# Tuning a minibinder against a DUF952 protein

An arginine on a loop was the landmark of this binding site, offering both a charged tip for polar partners and a long carbon stem for nonpolar ones. It belonged to the target, a DUF952 domain-containing protein from Actinomycetes, here paired with a 93-residue minibinder. All structures and outcomes below were computed by a structural model, so they are plausible predictions that no measurement has verified.

Target sequence: MIYHLAEPADWEQAHDSGAYDSSTRGIRLEQQGFIHACKDHDQLKRVAQTIYADKPQLLLLTMDEEKLEAAGLEVRYEPGDSRDPNSEVFPHIYGGAIPLDLIECERYQA

Starting binder: QEESEEERRRLFEKYYDAVEEYKEKFKENGDDNLADLFFSFFYIASKYLGALMYFLDFLQQNKDLSIEDFAKEFIQFISDFAYNLRLLDLLRQ

A model of the two together, with the target as the first chain:
Amino acid sequence: MIYHLAEPADWEQAHDSGAYDSSTRGIRLEQQGFIHACKDHDQLKRVAQTIYADKPQLLLLTMDEEKLEAAGLEVRYEPGDSRDPNSEVFPHIYGGAIPLDLIECERYQA
Amino acid sequence: QEESEEERRRLFEKYYDAVEEYKEKFKENGDDNLADLFFSFFYIASKYLGALMYFLDFLQQNKDLSIEDFAKEFIQFISDFAYNLRLLDLLRQ
Repeated sequence: MIYHLAEPADWEQAHDSGAYDSSTRGIRLEQQGFIHACKDHDQLKRVAQTIYADKPQLLLLTMDEEKLEAAGLEVRYEPGDSRDPNSEVFPHIYGGAIPLDLIECERYQA
Repeated sequence: QEESEEERRRLFEKYYDAVEEYKEKFKENGDDNLADLFFSFFYIASKYLGALMYFLDFLQQNKDLSIEDFAKEFIQFISDFAYNLRLLDLLRQ
């Protein structure tokens, strides 16, 4: 299982289109080239406390890597900082927007 | 502590107008989400002197770029800041 923090507005927009395409706060898939994810709740908590520190309500999106791969998406574990090969690795989701039926959504509890 | 807080306030006040100009440039380029993130990140970074100086250094090093190229560098900068947890821990001290 891998995880992603989403804003409610981006999740609602994904319902209109049938697929989720936000990479991280304020950055769309087409701008970043992949969707940011977290390998565990420790990574989630630190991301929430940084770029989402001013957001009172977030959604936790949970995805199965095997189901993502079966749908033609690719999960790569890459350094979080592309300019520092020794930085902590994070899962990155390549291949396009994520169909909603591959995503379990719940309220994020910090 | 008090010296750090005073310096954070000084830098925040000194650079506020410049940061707001970039927010407006993002909006004029049709990138309202980046505009909001950029301005909000200034507030978030201002909680820690190291994080604030790191952000302001980014501004200075990229000040001569077109807004399109600046946006690309900012997207990479956000990845570096938010998804490089070792760097984040160091800058919060």

At the start, the binder's second helix lay against that arginine, target R25, and its neighbours G26 and I27. The fourth helix reached target H36 and I51, the following loop placed binder Y83 among target T24, H36, V47 and F90, and the fifth helix met the target helix bearing R46 and T50. Every edit was made to the binder, each time on the current lead, initially the starting design.

## 1. Q76E

The Q76E mutation was predicted to spare affinity for the target. Q76, in the binder's fourth helix, had hydrogen-bonded to target S82, whereas glutamate only grazed target R83. That bond apparently contributed little, and the current lead stayed as it was.

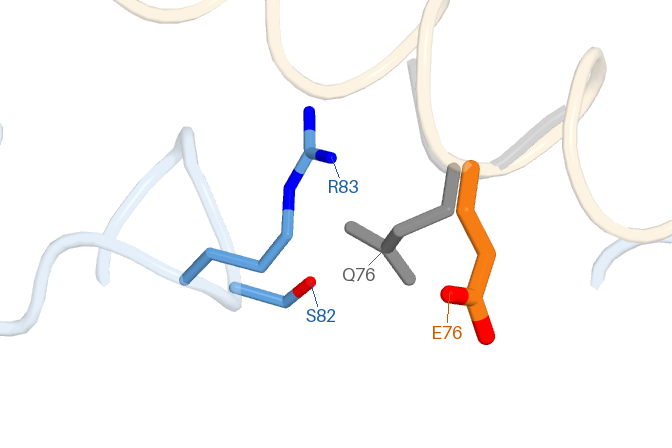
Q76E near target S82 and R83, with the old side chain in gray, the new one in orange and target residues in blue. Here and below, any dashes link polar atoms that lie close in one sampled model; the text goes by what most predictions agree on, which may be fewer bonds.

## 2. D31S/N84F

Relative to the current lead, D31S/N84F greatly weakened the predicted association and was discarded. Both binder loop residues had made hydrogen bonds, D31 to target Q31 and N84 to target D81. The edited binder could not be placed reliably, so its contacts were unknown, and neither edit could be blamed alone.

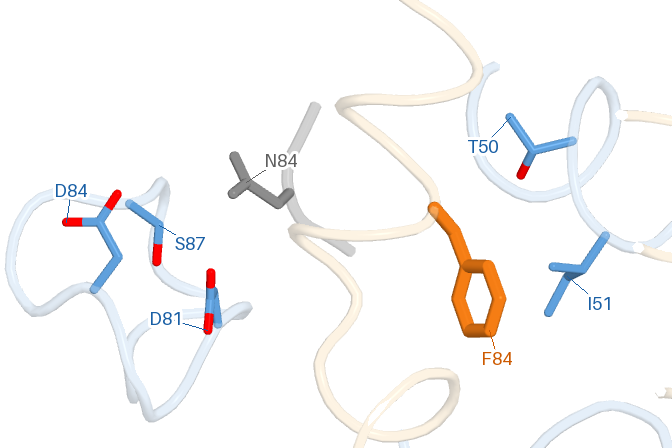
N84F, laid onto the earlier design's pose, with target T50, I51, D81, D84 and S87.

## 3. L37E

Swapped into the current lead, L37E severely impaired modelled binding and was rejected. L37, in the binder's second helix, had rested against target R25 and I27. Glutamate formed a salt bridge with R25, but left I27 and sat near the like charge of target E7. Binder D36 and S40 also lost their polar bonds to R25, so the new ion pair probably cost more than it supplied.

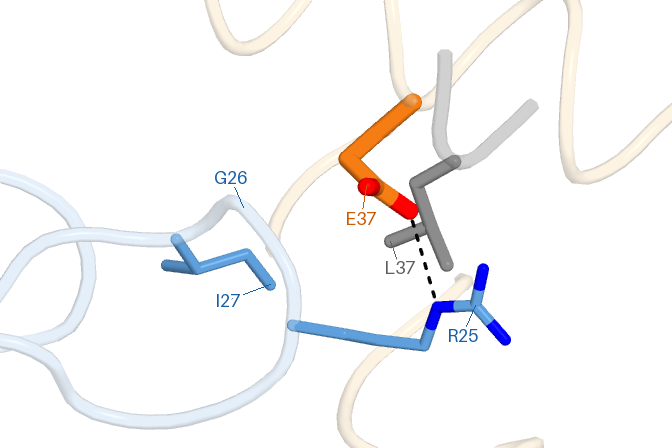
L37E with target R25, G26 and I27.

## 4. I44M/R92L

The I44M/R92L edits left computed affinity about the same and were not kept. In the second helix, methionine traded isoleucine's contacts with target I51 and A53 for T50. In the fifth, leucine gave up arginine's hydrogen bond to the target Q49 backbone and merely brushed T50. Gains elsewhere, including a salt bridge from binder D89 to target R46, may have compensated.

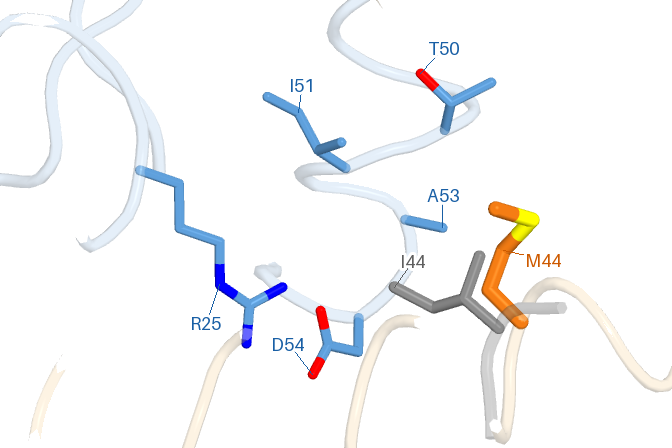
I44M with target R25, T50, I51, A53 and D54.

## 5. Y83S

Compared with the current lead, Y83S weakened the predicted association, so tyrosine stayed. From its loop, binder Y83 had hydrogen-bonded to target T24 and nestled against H36, V47, G80 and F90. Serine retained only G80 and F90. It also carried a hydroxyl, but presumably lacked the length to reach T24 and the bulk to fill the pocket.

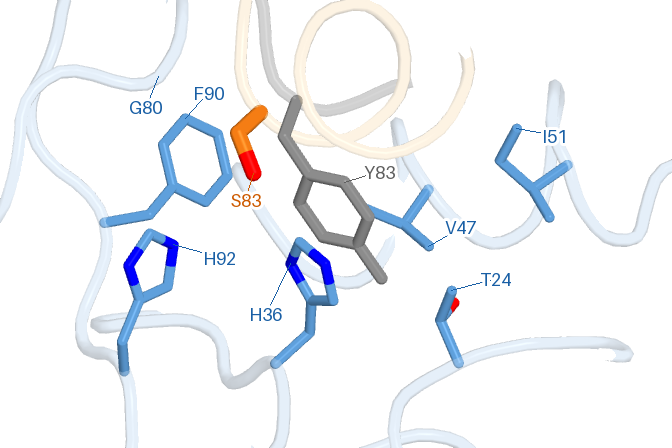
Y83S among target T24, H36, V47, I51, G80, F90 and H92.

## 6. E73R/Q76A

Introduced into the current lead, E73R/Q76A did not appreciably alter predicted binding and was set aside. Both positions lay in the binder's fourth helix. Residue 73 had no stable target contact with either charge, and alanine at 76 removed the hydrogen bond to target S82, which again looked dispensable.

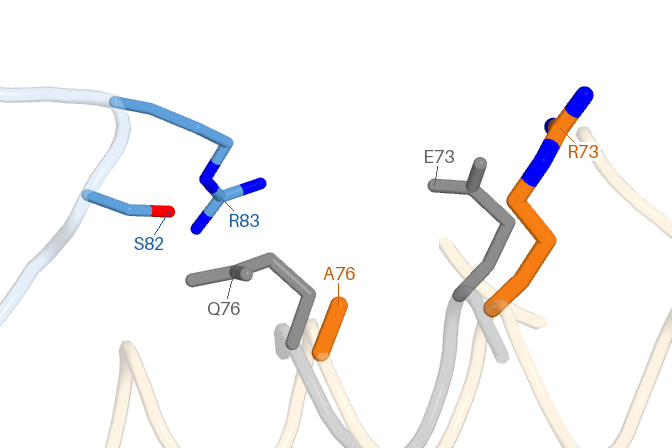
Q76A and E73R with target S82 and R83.

## 7. N84S

The N84S mutation boosted predicted affinity, and this design became the current lead. In the binder loop, serine still lay against target D81 but lost asparagine's hydrogen bond to it, while binder L85 lost touch with target F90. These contacts did not explain the gain, though a smaller side chain may have let the loop settle more easily.

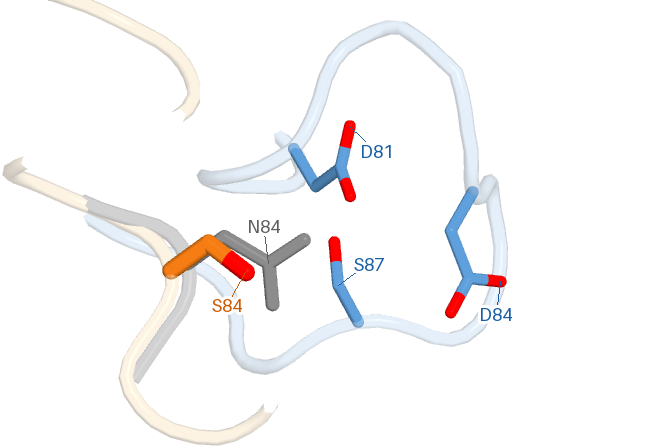
N84S with target D81, D84 and S87.

## 8. L87G

Relative to the current lead, L87G strengthened the modelled association and was carried forward. Leucine, in the binder's fifth helix, had made no lasting target contact, and glycine only skimmed target T50. Elsewhere, binder F81 gained contact with target T50, binder I44 met target D54, and binder D31 hydrogen-bonded to target Q31, although binder D36 lost its salt bridge to target R25. Removing the side chain perhaps allowed the binder to reseat.

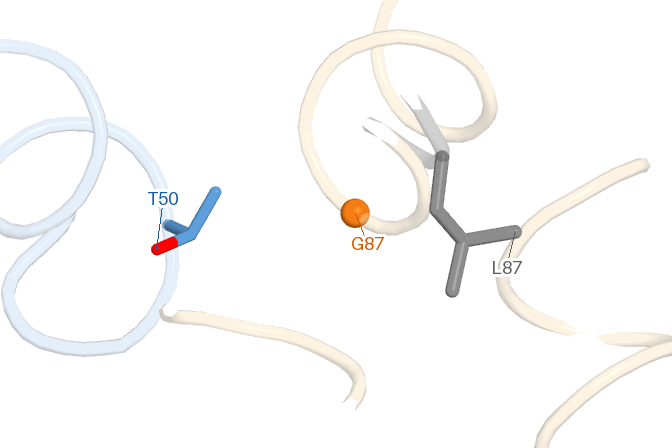
L87G near target T50, with the old binder laid onto the new pose.

## 9. I78L

Swapped into the current lead, I78L impaired predicted binding and was dropped. I78, in the binder's fourth helix, had spanned target I27 and I51, whereas leucine touched only I51. Since the two side chains were equal in size and similarly nonpolar, the position of the branch probably decided the fit.

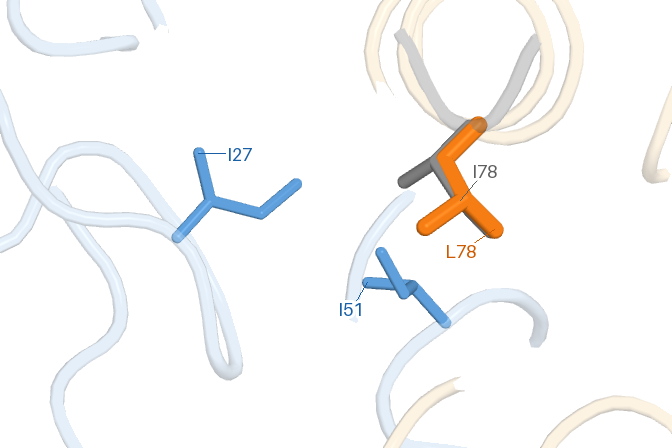
I78L with target I27 and I51.

## 10. L85G/L91M

The L85G/L91M edits raised computed affinity, and both entered the current lead. In the binder's fifth helix, glycine gave up most of leucine's contact with target R46, while methionine lay on target T50 as its predecessor had. Binder F41 picked up contact with target I51, and binder S84 eased off target D81. Less bulk at 85 or more flexibility at 91 might have helped, but this design could not separate them.

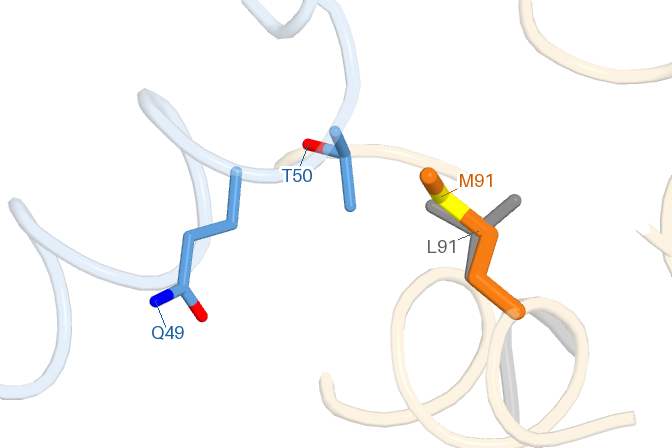
L91M with target Q49 and T50.

## 11. L88A

Against the current lead, L88A made little difference to the predicted association and was not adopted. L88, in the binder's fifth helix, had touched target R46 and T50, and alanine kept only R46. Binder F81 and M91 still covered T50, which may have made the loss affordable.

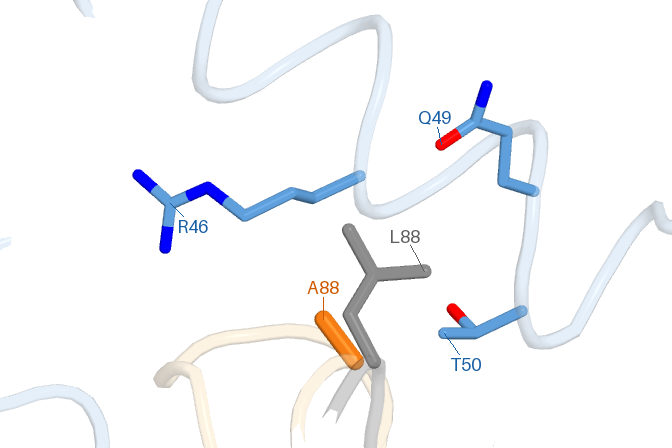
L88A with target R46, Q49 and T50.

## 12. N33S

Placed in the current lead, N33S left modelled binding essentially unchanged, so asparagine remained. Either residue, in the binder's second helix, rested against target G26. Glycine offered only backbone to lean on, and a small polar side chain seemed sufficient for that.

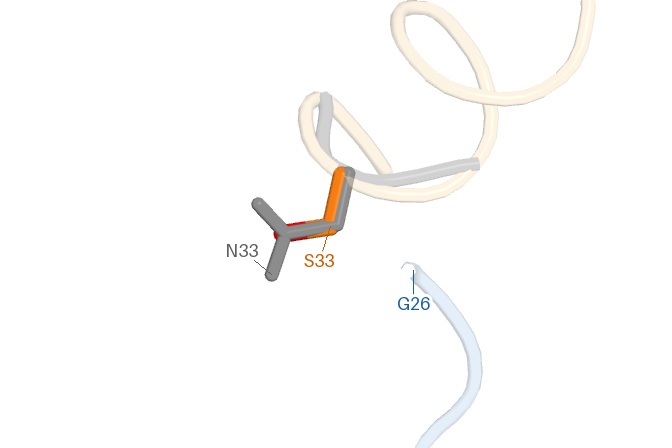
N33S beside target G26.

## 13. G85P/G87L

The G85P/G87L edits compromised predicted affinity, and the fifth helix kept both glycines. Proline, like glycine, scarcely reached target R46. The restored leucine settled on target T50, while binder F81 lost its hold there. Competition between binder L87 and F81 would agree with design 8, but proline's constraint on the backbone could also have contributed.

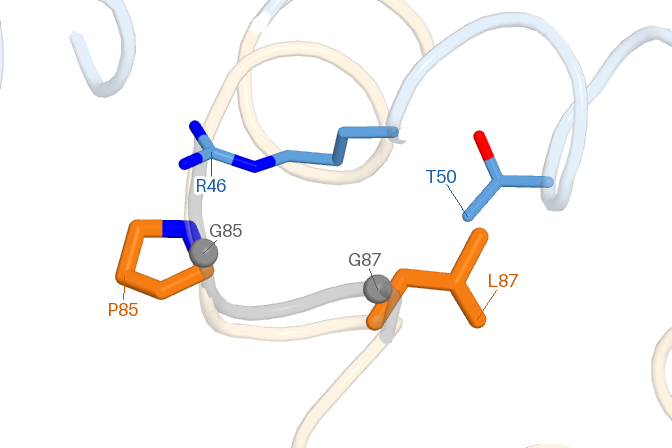
G87L and G85P with target R46 and T50.

## 14. F81N

Relative to the current lead, F81N weakened the computed association and was rejected. The aromatic ring, in the binder's fourth helix, had lain against target T50, whereas asparagine found no consistent partner. Binder D36 regained its salt bridge to target R25, without making up the loss. A broad nonpolar face probably suited threonine's methyl group better than a short amide did.

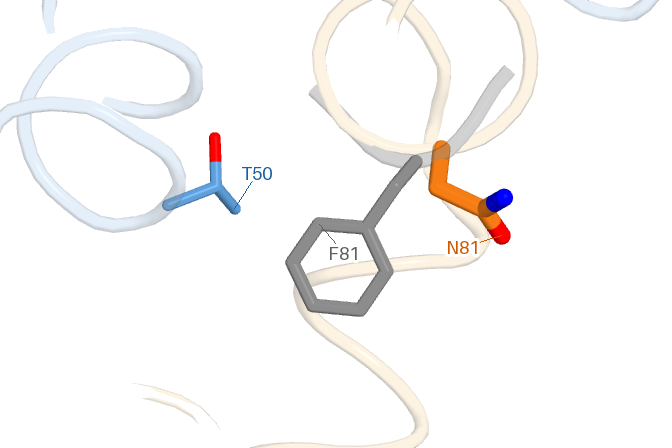
F81N beside target T50.

## 15. R92N

Swapped into the current lead, R92N had no clear effect on predicted binding and was not retained. Binder R92, in the fifth helix, had by now lost its original bond to the target Q49 backbone. Asparagine made no persistent contact either, so little was at stake.

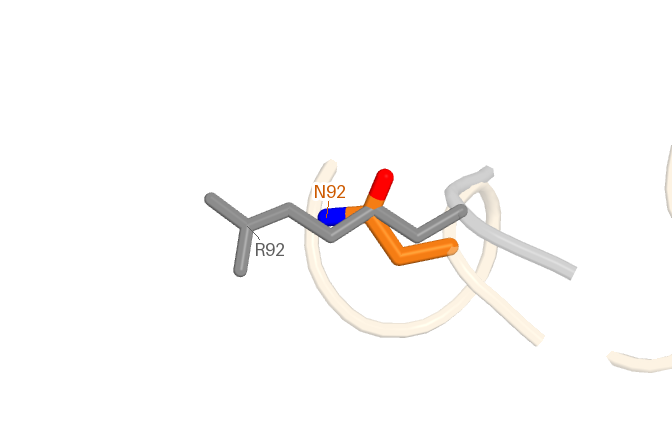
R92N, with no target residue close enough to be drawn.

## 16. S84N/M91F

The S84N/M91F edits lowered expected affinity and were discarded. In the binder loop, serine had lightly touched target R46, D81 and F90, while asparagine pressed against D81. In the fifth helix, phenylalanine took over methionine's contact with target T50. Reversing the edit of design 7 plausibly hurt, although the rigid ring at 91 could have shared the blame.

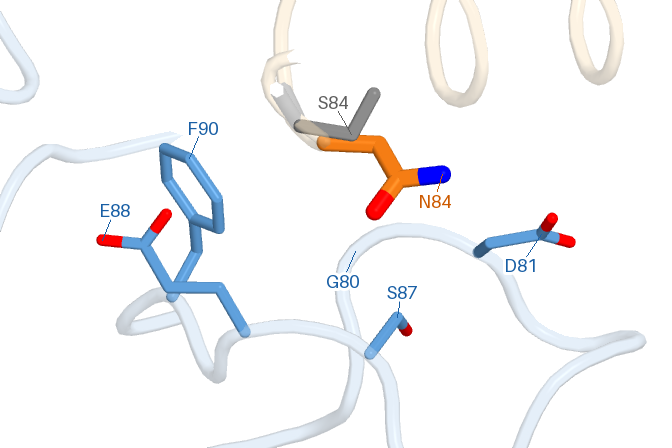
S84N with target G80, D81, S87, E88 and F90.

## 17. E68K

Compared with the current lead, E68K did not noticeably alter the modelled association and was left out. Neither side chain at this fourth-helix position engaged the target steadily, which probably explained why reversing the charge mattered so little.

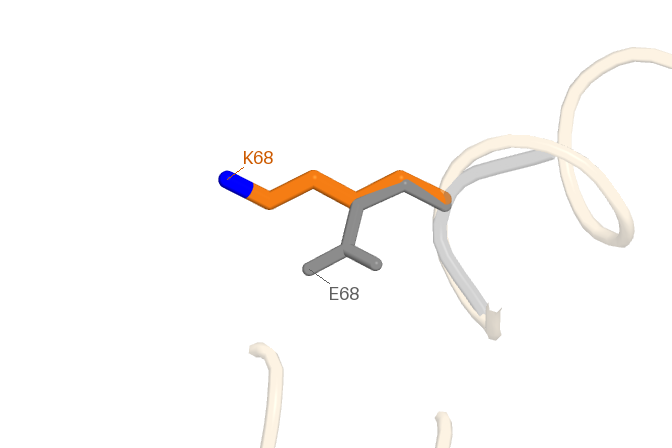
E68K, with no target residue near enough to appear.

## 18. L37F

Introduced into the current lead, L37F left predicted binding much the same, and leucine stayed. In the second helix, phenylalanine kept contact with target R25 and exchanged I27 for G26 and I51, while binder L34 gained a backbone hydrogen bond with target G26. Read alongside L37E, this suggested that nonpolar character mattered more here than exact shape.

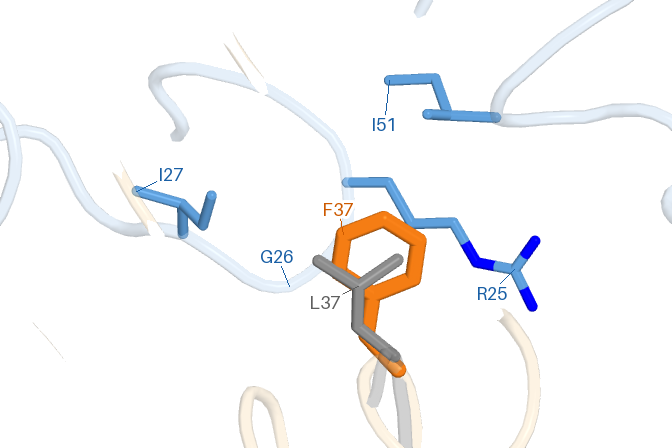
L37F with target R25, G26, I27 and I51.

## 19. E73N/L88I

The E73N/L88I edits were predicted to spare affinity and were not carried forward. Binder residue 73, in the fourth helix, again had no regular partner. In the fifth, isoleucine kept leucine's contact with target R46 and shifted from T50 to Q49. As with alanine, position 88 seemed tolerant.

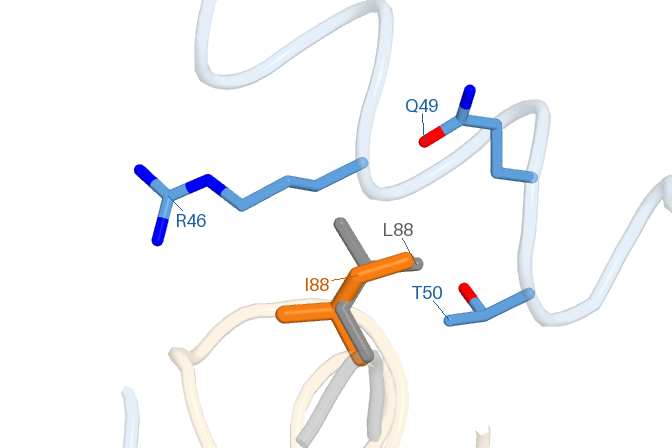
L88I with target R46, Q49 and T50.

## What this target wants from a binder

The best design overall was design 10, which carried N84S/L85G/L87G/L91M and was predicted to bind far better than the start, with a confidently modelled interface.

Final binder: QEESEEERRRLFEKYYDAVEEYKEKFKENGDDNLADLFFSFFYIASKYLGALMYFLDFLQQNKDLSIEDFAKEFIQFISDFAYSGRGLDLMRQ

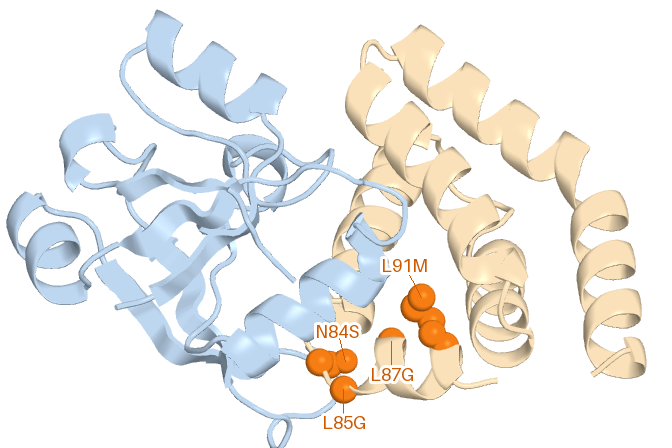
The whole final complex, with the target in pale blue, the binder in pale orange and side chains that differ from the start as orange spheres.

The predictions favored a well-fitted, largely nonpolar centre. On the binder, this meant tyrosine at 83 to fill the pocket of target T24, H36, V47 and F90, isoleucine at 78 to span target I27 and I51, phenylalanine at 81 against target T50, and leucine or phenylalanine at 37 alongside target R25. Hydrogen bonds from binder D31, S40 and S79 to target Q31, R25 and H36, respectively, accompanied this centre, though none of those binder residues was edited alone.

Just beyond the tyrosine, the predictions favored small residues: serine at 84, glycine at 87, and glycine at 85 in combination with methionine at 91. Binder positions 33, 44, 68, 73, 76, 88 and 92 tolerated the edits tried. The predictions argued against an acid at 37, small polar replacements for the rings at 81 and 83, altered branching at 78, and the paired edits that put bulk back between 84 and 87.